# Fitting a helical minibinder to a DUF2383 domain

This site poses a problem of mixed chemistry. Its helices expose leucines, alanines, glycines and aromatic rings among many acidic side chains, so a binder has to cover nonpolar surface while accommodating the charges beside it.

The target is a DUF2383 domain-containing protein from Planctomycetota: MNEERLRIYLDDHLALIVGEMELIGRCQRSNQRYELGQFLGRLMGEVNTQKTLVEDIRSSLGRDHGVSRSLKQGAMWFAEKLGRFKPNDSLLEYSDLSRLVELEGLMAANLERIALWMSLDSVIGDNERFETIAIPSMLKQSQEQLEELKVFHRSAVQRAFSGQSSESRLGG

The starting design is a 65-residue minibinder: SSDADQIFGMILRFFRFVFDSAVESGNDDAASRVARRMLRLAEAHAESGDEETLEAVKEITAPYR

Backbone model:
């Protein structure tokens, strides 16, 4: 097993997971009054738990010269991004199309996490050196999250492009 | 195919969101990691003939490559 390449792969995915959590938070703040908001709150907690497991696996690969700094920068980066998206009446208006686009981003992020768990299952799934017992359940959870996102996506498509004459003329 | 193009577009937009967020917060390590991933994705996609997207990705990511 090429541990150096696996370390780089995990660090790359950890950056994507931090970005996913930022996008979840952004979408949740704009949709708090809907069922989507409750789902995104649960999704945030589940993704954070998955991130912690990835960090535990990453730490098992030894050389951790940049991980502590990356984790601090990641946490600060996430907190700063959340703070920058404070409500403001004079900025961009959130629309049904905004929701659709954000959900598509979350679906793409979810596909990246599914690929991550599939890769880990294949490379380290039988290796007792790593905490691997949760890998199949994290993969299953990520697949279930994608199916839930698809349900919200179908609703978002209907809201963005359905309805009366003005709504039905929306272009992509 | 149009399905592959749609998936490519969704993933590239997500990577761009992460890249822009990292650049804005001064997280150069995250920006560089995602920039390289964007470039590899766009290069693979350009084999289907979309040179315009590849050139845009090259321009956007150049400071972090």
């Amino acid at each position: 097993m090429n541990e150096e390449r696996l370390r780089i792969y995990l660090d790359d995915h950890l950056a994507l997971i931090v970005g996913e959590m930022e996008l979840i938070g952004r979408c949740q703040r704009s949709n708090q009054r809907y069922e989507l908001g409750q789902f995104l709150g649960r999704l945030m907690g589940e993704v954070n738990t998955q991130k912690t497991l990835v960090e535990d696996i990453r730490s098992s690969l030894g050389r951790d010269h940049g991980v502590s700094r990356s984790l601090k920068q990641g946490a600060m980066w996430f907190a700063e991004k959340l703070g920058r998206f404070k409500p403001n009446d004079s900025l961009l208006e959130y629309s049904d199309l905004s929701r659709l686009v954000e959900l598509e981003g979350l679906m793409a992020a979810n596909l990246e996490r599914i690929a991550l768990w599939m890769s880990l299952d294949s490379v380290i799934g039988d290796n007792e050196r790593f905490e691997t017992i949760a890998i199949p359940s994290m993969l299953k959870q990520s697949q279930e999250q994608l199916e839930e996102l698809k349900v919200f996506h179908r609703s978002a498509v209907q809201r963005a492009f359905s309805g009366q004459s003005s709504e039905s003329r929306l272009g992509g | 195919s149009s399905d592959a193009d749609q998936i490519f577009g969704m993933i590239l937009r997500f990577f761009r969101f992460v890249f822009d967020s990292a650049v804005e917060s001064g997280n150069d390590d995250a920006a560089s990691r995602v920039a390289r991933r964007m470039l590899r994705l766009a290069e693979a996609h350009a084999e289907s003939g979309d040179e315009e997207t590849l050139e845009a990705v090259k321009e956007i990511t150049a400071p972090y490559r």

All structures and outcomes here are computed, so they forecast binding without measuring it. Each new design makes replacements in the working design, the best so far, and is compared with it.

## Along the first helix

What happens with V18Q/S21P? The modelled interface deteriorates sharply, and no reliable binding arrangement emerges. In the starting design, the binder's Val18 lies against target Leu16 and Gly19, while its Ser21 touches target Trp77 and hydrogen-bonds to that residue's backbone. Glutamine brings polarity to a nonpolar contact and proline tends to disrupt helices, so either could be responsible.

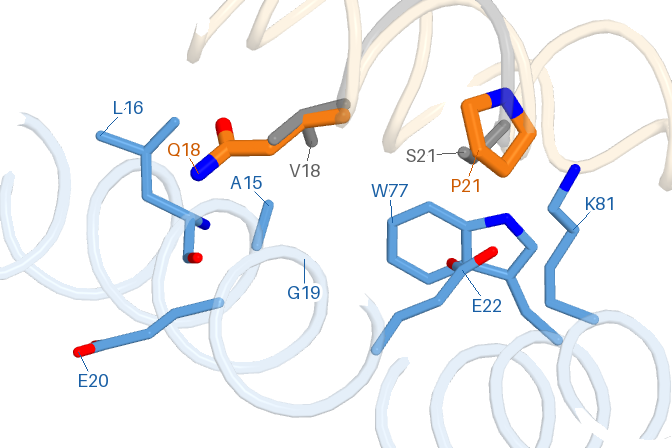
V18Q/S21P, laid onto the earlier design's pose, near target Leu16, Gly19 and Trp77, with old side chains gray, new ones orange and target residues blue. Only one of the repeated predictions is pictured each time, with dashes for its possible hydrogen bonds; a bond that most other predictions lack is treated as absent in the text.

How does R13K compare? It underperforms in silico. The binder's Arg13 forms a salt bridge with target Glu104, whereas lysine finds no lasting partner. The charge is the same, so arginine's longer reach and broad hydrogen-bonding tip probably matter.

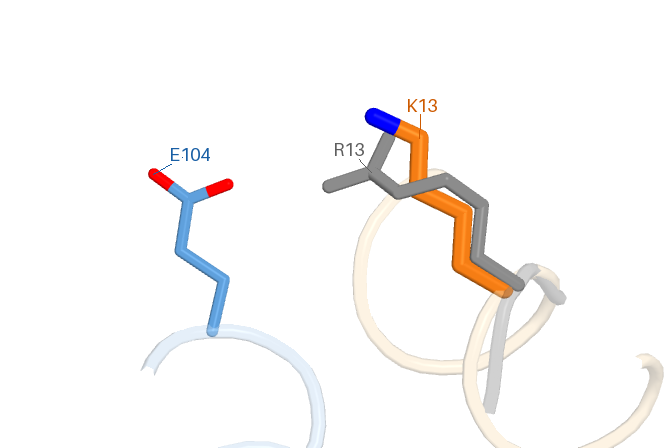
R13K beside target Glu104.

What does E24W do? Predicted affinity is essentially unchanged, and Glu24 stays in the binder. Its salt bridge with target Lys81 gives way to tryptophan contacts with target Phe85, Lys86 and Pro87. The two kinds of interaction may be worth about the same here.

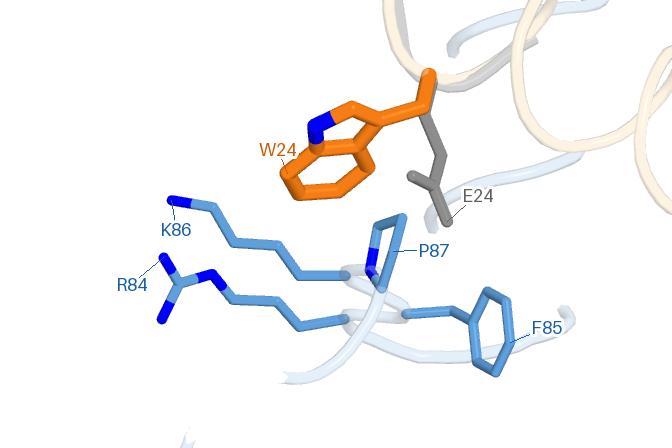
E24W near target Phe85, Lys86 and Pro87, with the old binder laid onto the new pose.

How does the binder fare with F14H/S25R? The result is a large predicted loss, with no dependable placement on the target. The binder's Phe14 had nestled among target Leu16, Glu20, Ala108 and Ala109, and its Ser25 had hydrogen-bonded to target Trp77. Histidine may be too polar for that pocket, or arginine too bulky beside the tryptophan; the pair does not separate these possibilities.

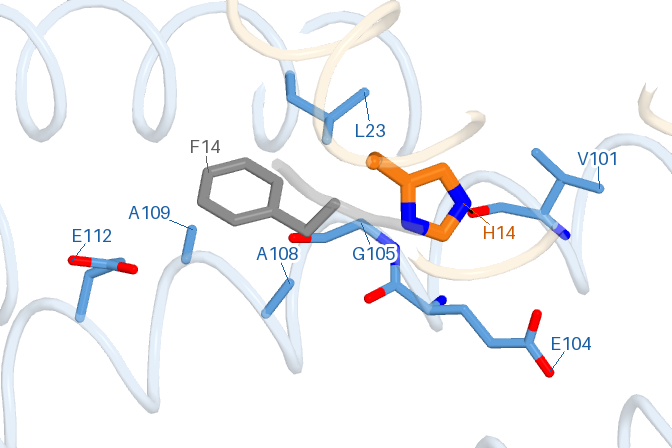
F14H among target residues including Gly105, Ala108 and Ala109.

## Around the turn between the helices

What follows from S25A? The modelled interface improves, and this becomes the working design. Alanine gives up the binder's serine hydrogen bond to target Trp77 but still rests against that residue. A methyl group suits an aromatic surface and alanine favors helices, which together may outweigh the lost bond.

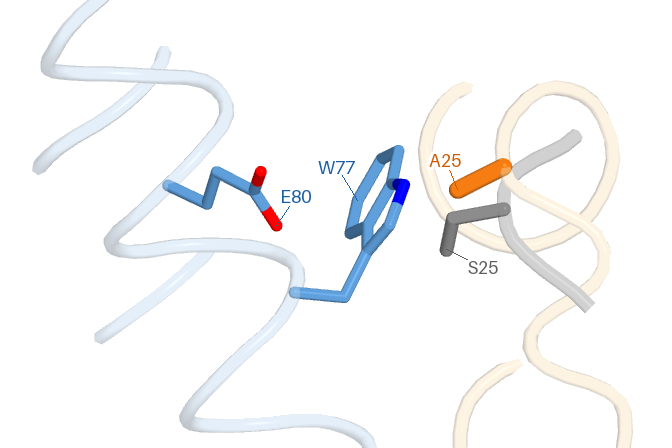
S25A beside target Trp77 and Glu80.

And D29V, early in the second helix? It is computed to be strongly unfavorable. The binder's Asp29 hydrogen-bonds to target Ser70, while valine makes no persistent contact. The binder also shifts, and its Glu24 loses the salt bridge to target Lys81. The aspartate may help position the binder, and it generally suits the start of a helix better than valine does.

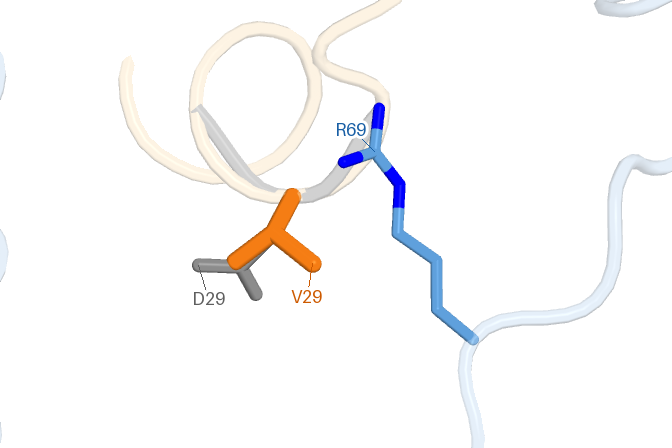
D29V near target Arg69, with the old binder laid onto the new pose.

## The middle of the first helix

What is the effect of F15H? Predicted affinity increases, and the histidine is carried forward. Both rings at binder position 15 touch target Leu16 and Glu112, so the contacts alone do not explain the gain. A smaller, more polar ring may be a better neighbor for the glutamate.

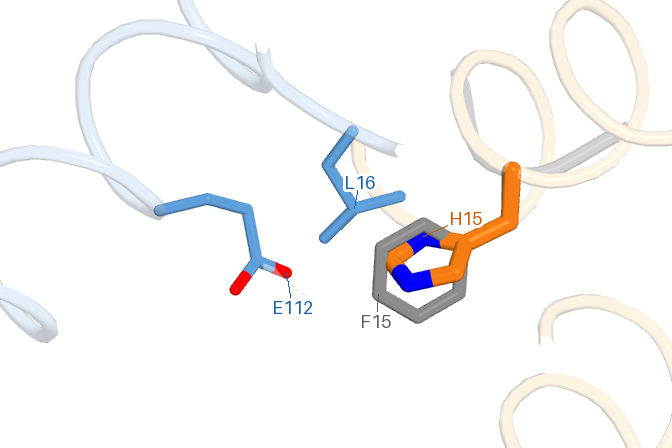
F15H beside target Leu16 and Glu112.

Where does I11K/S21R lead? It outperforms the working design in silico and takes its place. The binder's Ile11 only grazes target Ala108 and Glu112, whereas Lys11 lies against target Leu111. The binder's Ser21 touches target Trp77 and Phe78; Arg21 keeps Phe78 and trades Trp77 for target Glu22, despite coming close to the like charge of target Arg26. Long, positive side chains plausibly suit this acidic surface, but neither replacement can be credited alone.

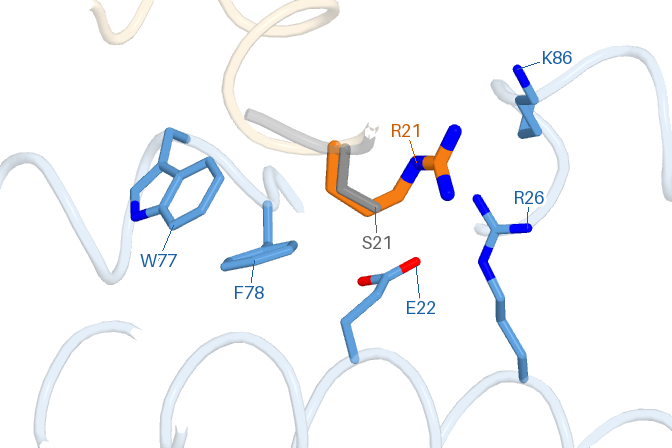
S21R among target Glu22, Arg26, Trp77 and Phe78.

## The surfaces at target Trp77 and Gly19

What comes of A25M/N27W? Predicted affinity decreases. In the binder's loop, Trp27 keeps the asparagine's contact with target Trp77 and adds target Lys81. However, Met25 loses the alanine's contact with Trp77, and the binder's Ala22 parts from it too. The larger side chains may prevent a close approach, though their separate roles are unresolved.

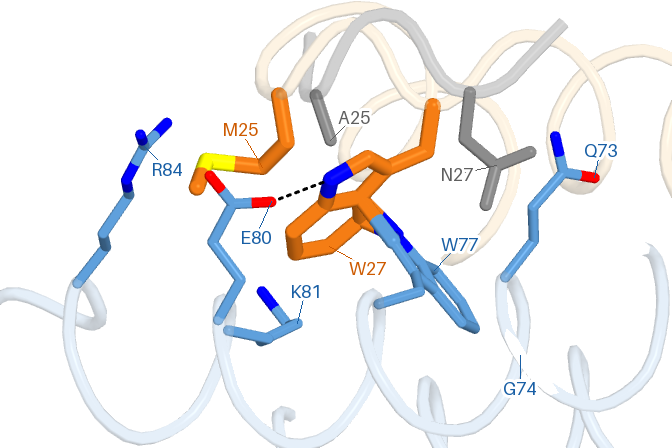
A25M/N27W near target Trp77, Glu80 and Lys81.

How does M10A/V18A turn out? It underperforms by a wide margin in silico. The binder's Met10 had rested against target Glu104 and its Val18 against target Gly19, and the alanines only brush these regions. The binder moves, bringing its Val34 onto target Leu16 while its Ala22 and Ala30 leave target Trp77. One or both of the original side chains probably supply bulk that seats the helix.

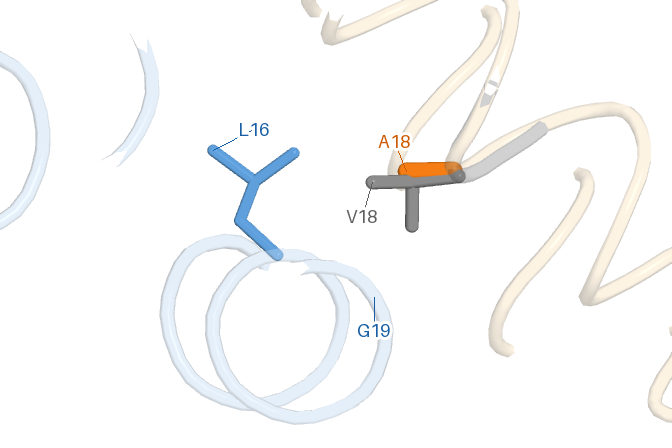
V18A near target Leu16 and Gly19, with the old binder laid onto the new pose.

What does N27F bring? A predicted loss. The binder's Asn27 touches target Trp77, and phenylalanine extends this to target Met76 and Glu80. Target Lys81 also regains its salt bridge with binder Glu24, but now sits near the like-charged binder Arg21. The added contacts do not explain the loss. Since both aromatic designs underperform, the loop may prefer asparagine, which readily adopts turn conformations.

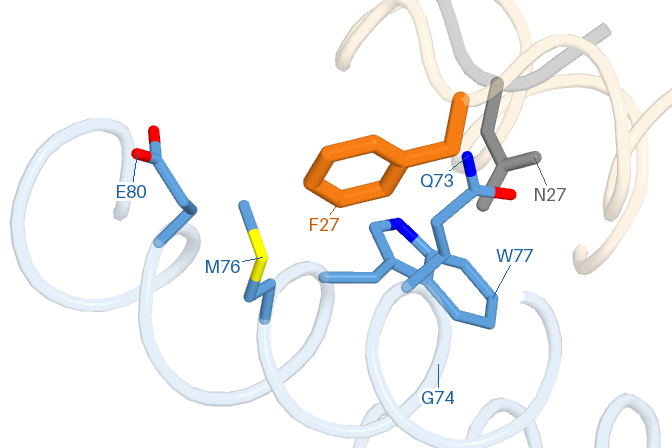
N27F beside target Met76, Trp77 and Glu80.

## Near the target's charged side chains

What does F17R change? The modelled interface deteriorates greatly. The binder's Phe17 spreads across target Glu22, Leu23 and Arg26. Arginine keeps Leu23 and forms a salt bridge with Glu22, but puts positive charge beside Arg26. Elsewhere, binder Lys11 leaves target Leu111, and binder Ala22 and Ala30 leave target Trp77. The salt bridge seems a poor substitute for the ring's broad coverage.

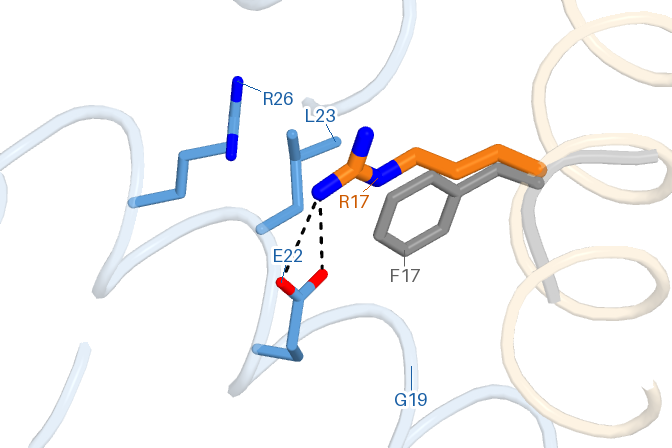
F17R among target Glu22, Leu23 and Arg26.

How about K11R? It makes no appreciable predicted difference, so the lysine stays. Binder position 11 exchanges its contact with target Leu111 for a salt bridge with target Glu112. Either long, positive side chain appears to serve.

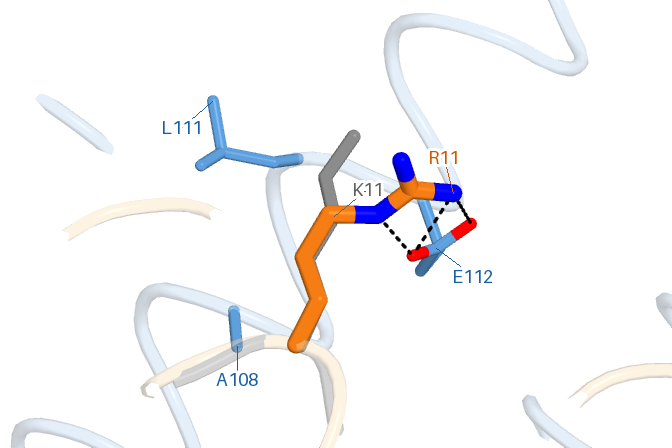
K11R near target Leu111 and Glu112.

How does F17L perform? Predicted affinity decreases steeply. Leucine holds none of the phenylalanine's contacts with target Glu22, Leu23 and Arg26, although binder Arg21 gains a salt bridge with Glu22. Taken with F17R, this suggests that the position needs a broad, flat ring, and that nonpolar character alone is insufficient.

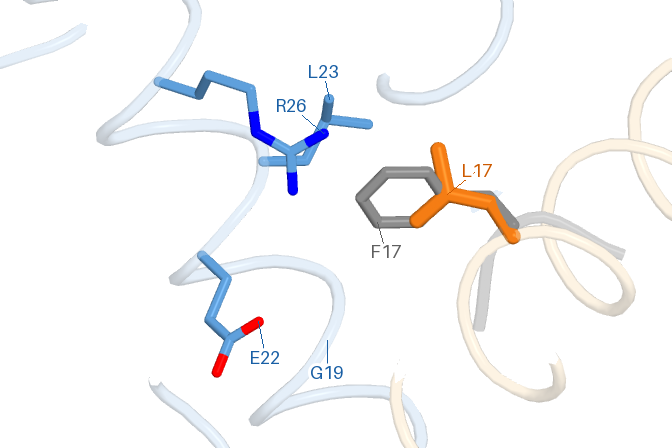
F17L among target Glu22, Leu23 and Arg26.

What is the result of R37K, on the second helix? It is computed to be unfavorable. The binder's Arg37 hydrogen-bonds to target His13, lies against target Leu16 and forms a salt bridge with target Glu112. Lysine keeps only the salt bridge, probably because its compact tip cannot serve several neighbors as arginine's can.

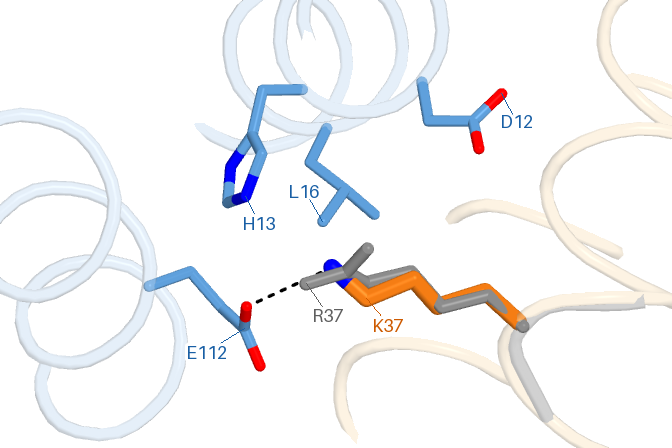
R37K near target His13, Leu16 and Glu112.

## The pocket around binder position 14

What happens with F14N/A22L? There is a large predicted loss, and the model cannot place the binder with any certainty. In the working design, Phe14 fits among target Leu16, Glu20, Gly105, Ala108 and Ala109, while the binder's Ala22 touches target Trp77. Asparagine would leave the pocket underfilled and leucine could crowd the tryptophan, so both are suspects.

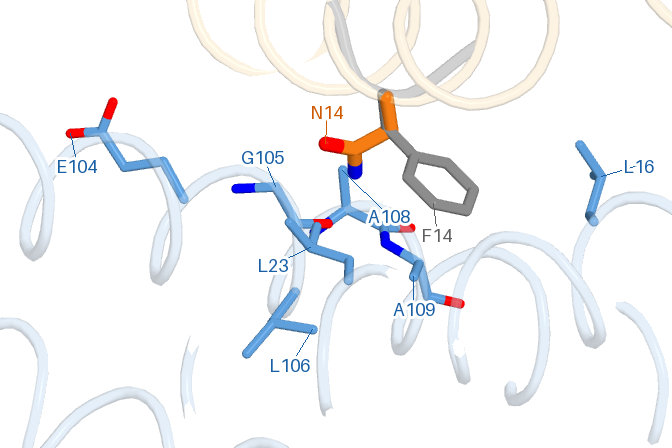
F14N, laid onto the earlier design's pose, near target Leu16, Gly105, Ala108 and Ala109.

What does F14Y do? It is computed to be highly unfavorable. Tyrosine retains the phenylalanine's neighbors and adds hydrogen bonding to the backbone of target Leu16 and Glu20, while binder Lys11 gains a salt bridge with target Glu112. These contacts do not account for the loss. Burying a hydroxyl may cost more than its bonds return, which would fit the poor showing of every design with a more polar residue here.

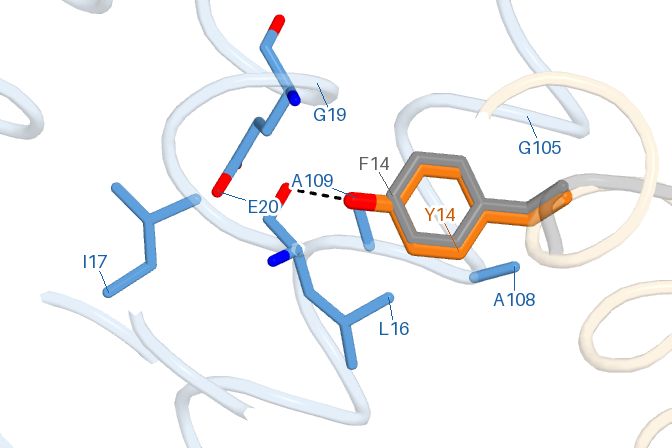
F14Y among target Leu16, Glu20, Gly105, Ala108 and Ala109.

## What the target asks of a binder

The best design carries I11K/F15H/S21R/S25A. It far outperforms the starting design in silico, and its interface is predicted with confidence.

Its sequence is: SSDADQIFGMKLRFHRFVFDRAVEAGNDDAASRVARRMLRLAEAHAESGDEETLEAVKEITAPYR

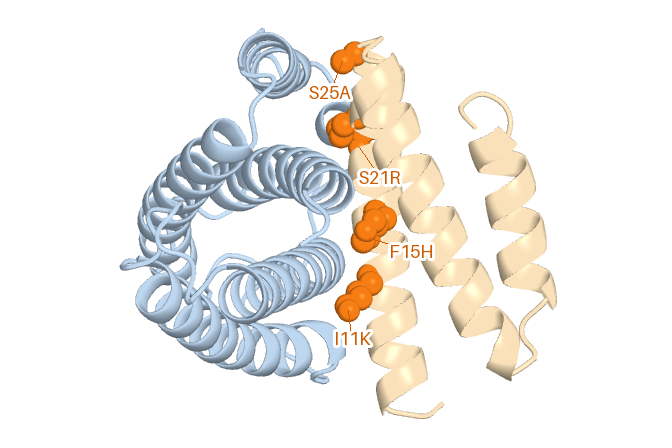
The final complex, with the target pale blue, the binder pale orange and side chains that differ from the start shown as orange spheres.

The predictions favor phenylalanine at binder position 14, in the pocket by target Leu16, Gly105, Ala108 and Ala109, and at position 17, across target Glu22, Leu23 and Arg26. They also support keeping the binder's Met10 and Val18, though only from paired replacements. Against target Trp77 they favor small residues: alanine at binder position 25, asparagine at 27 and, less certainly, alanine at 22.

For the acidic patches, they prefer arginine to lysine at binder position 13, facing target Glu104, and at 37, facing target His13 and Glu112. The binder's Arg33 and Arg40 form salt bridges in the target's Asp11 and Asp12 patch, but are untested. Histidine is favored over phenylalanine at binder position 15, aspartate over valine at 29, and Lys11 with Arg21 as a pair. There is some freedom at 11, for lysine or arginine, and at 24, for glutamate or tryptophan.

The predictions argue against adding polarity at binder position 14, giving up the ring at 17 and crowding target Trp77. An extra hydrogen bond or salt bridge is no assurance of a predicted gain when it comes with a poorer match to these surfaces.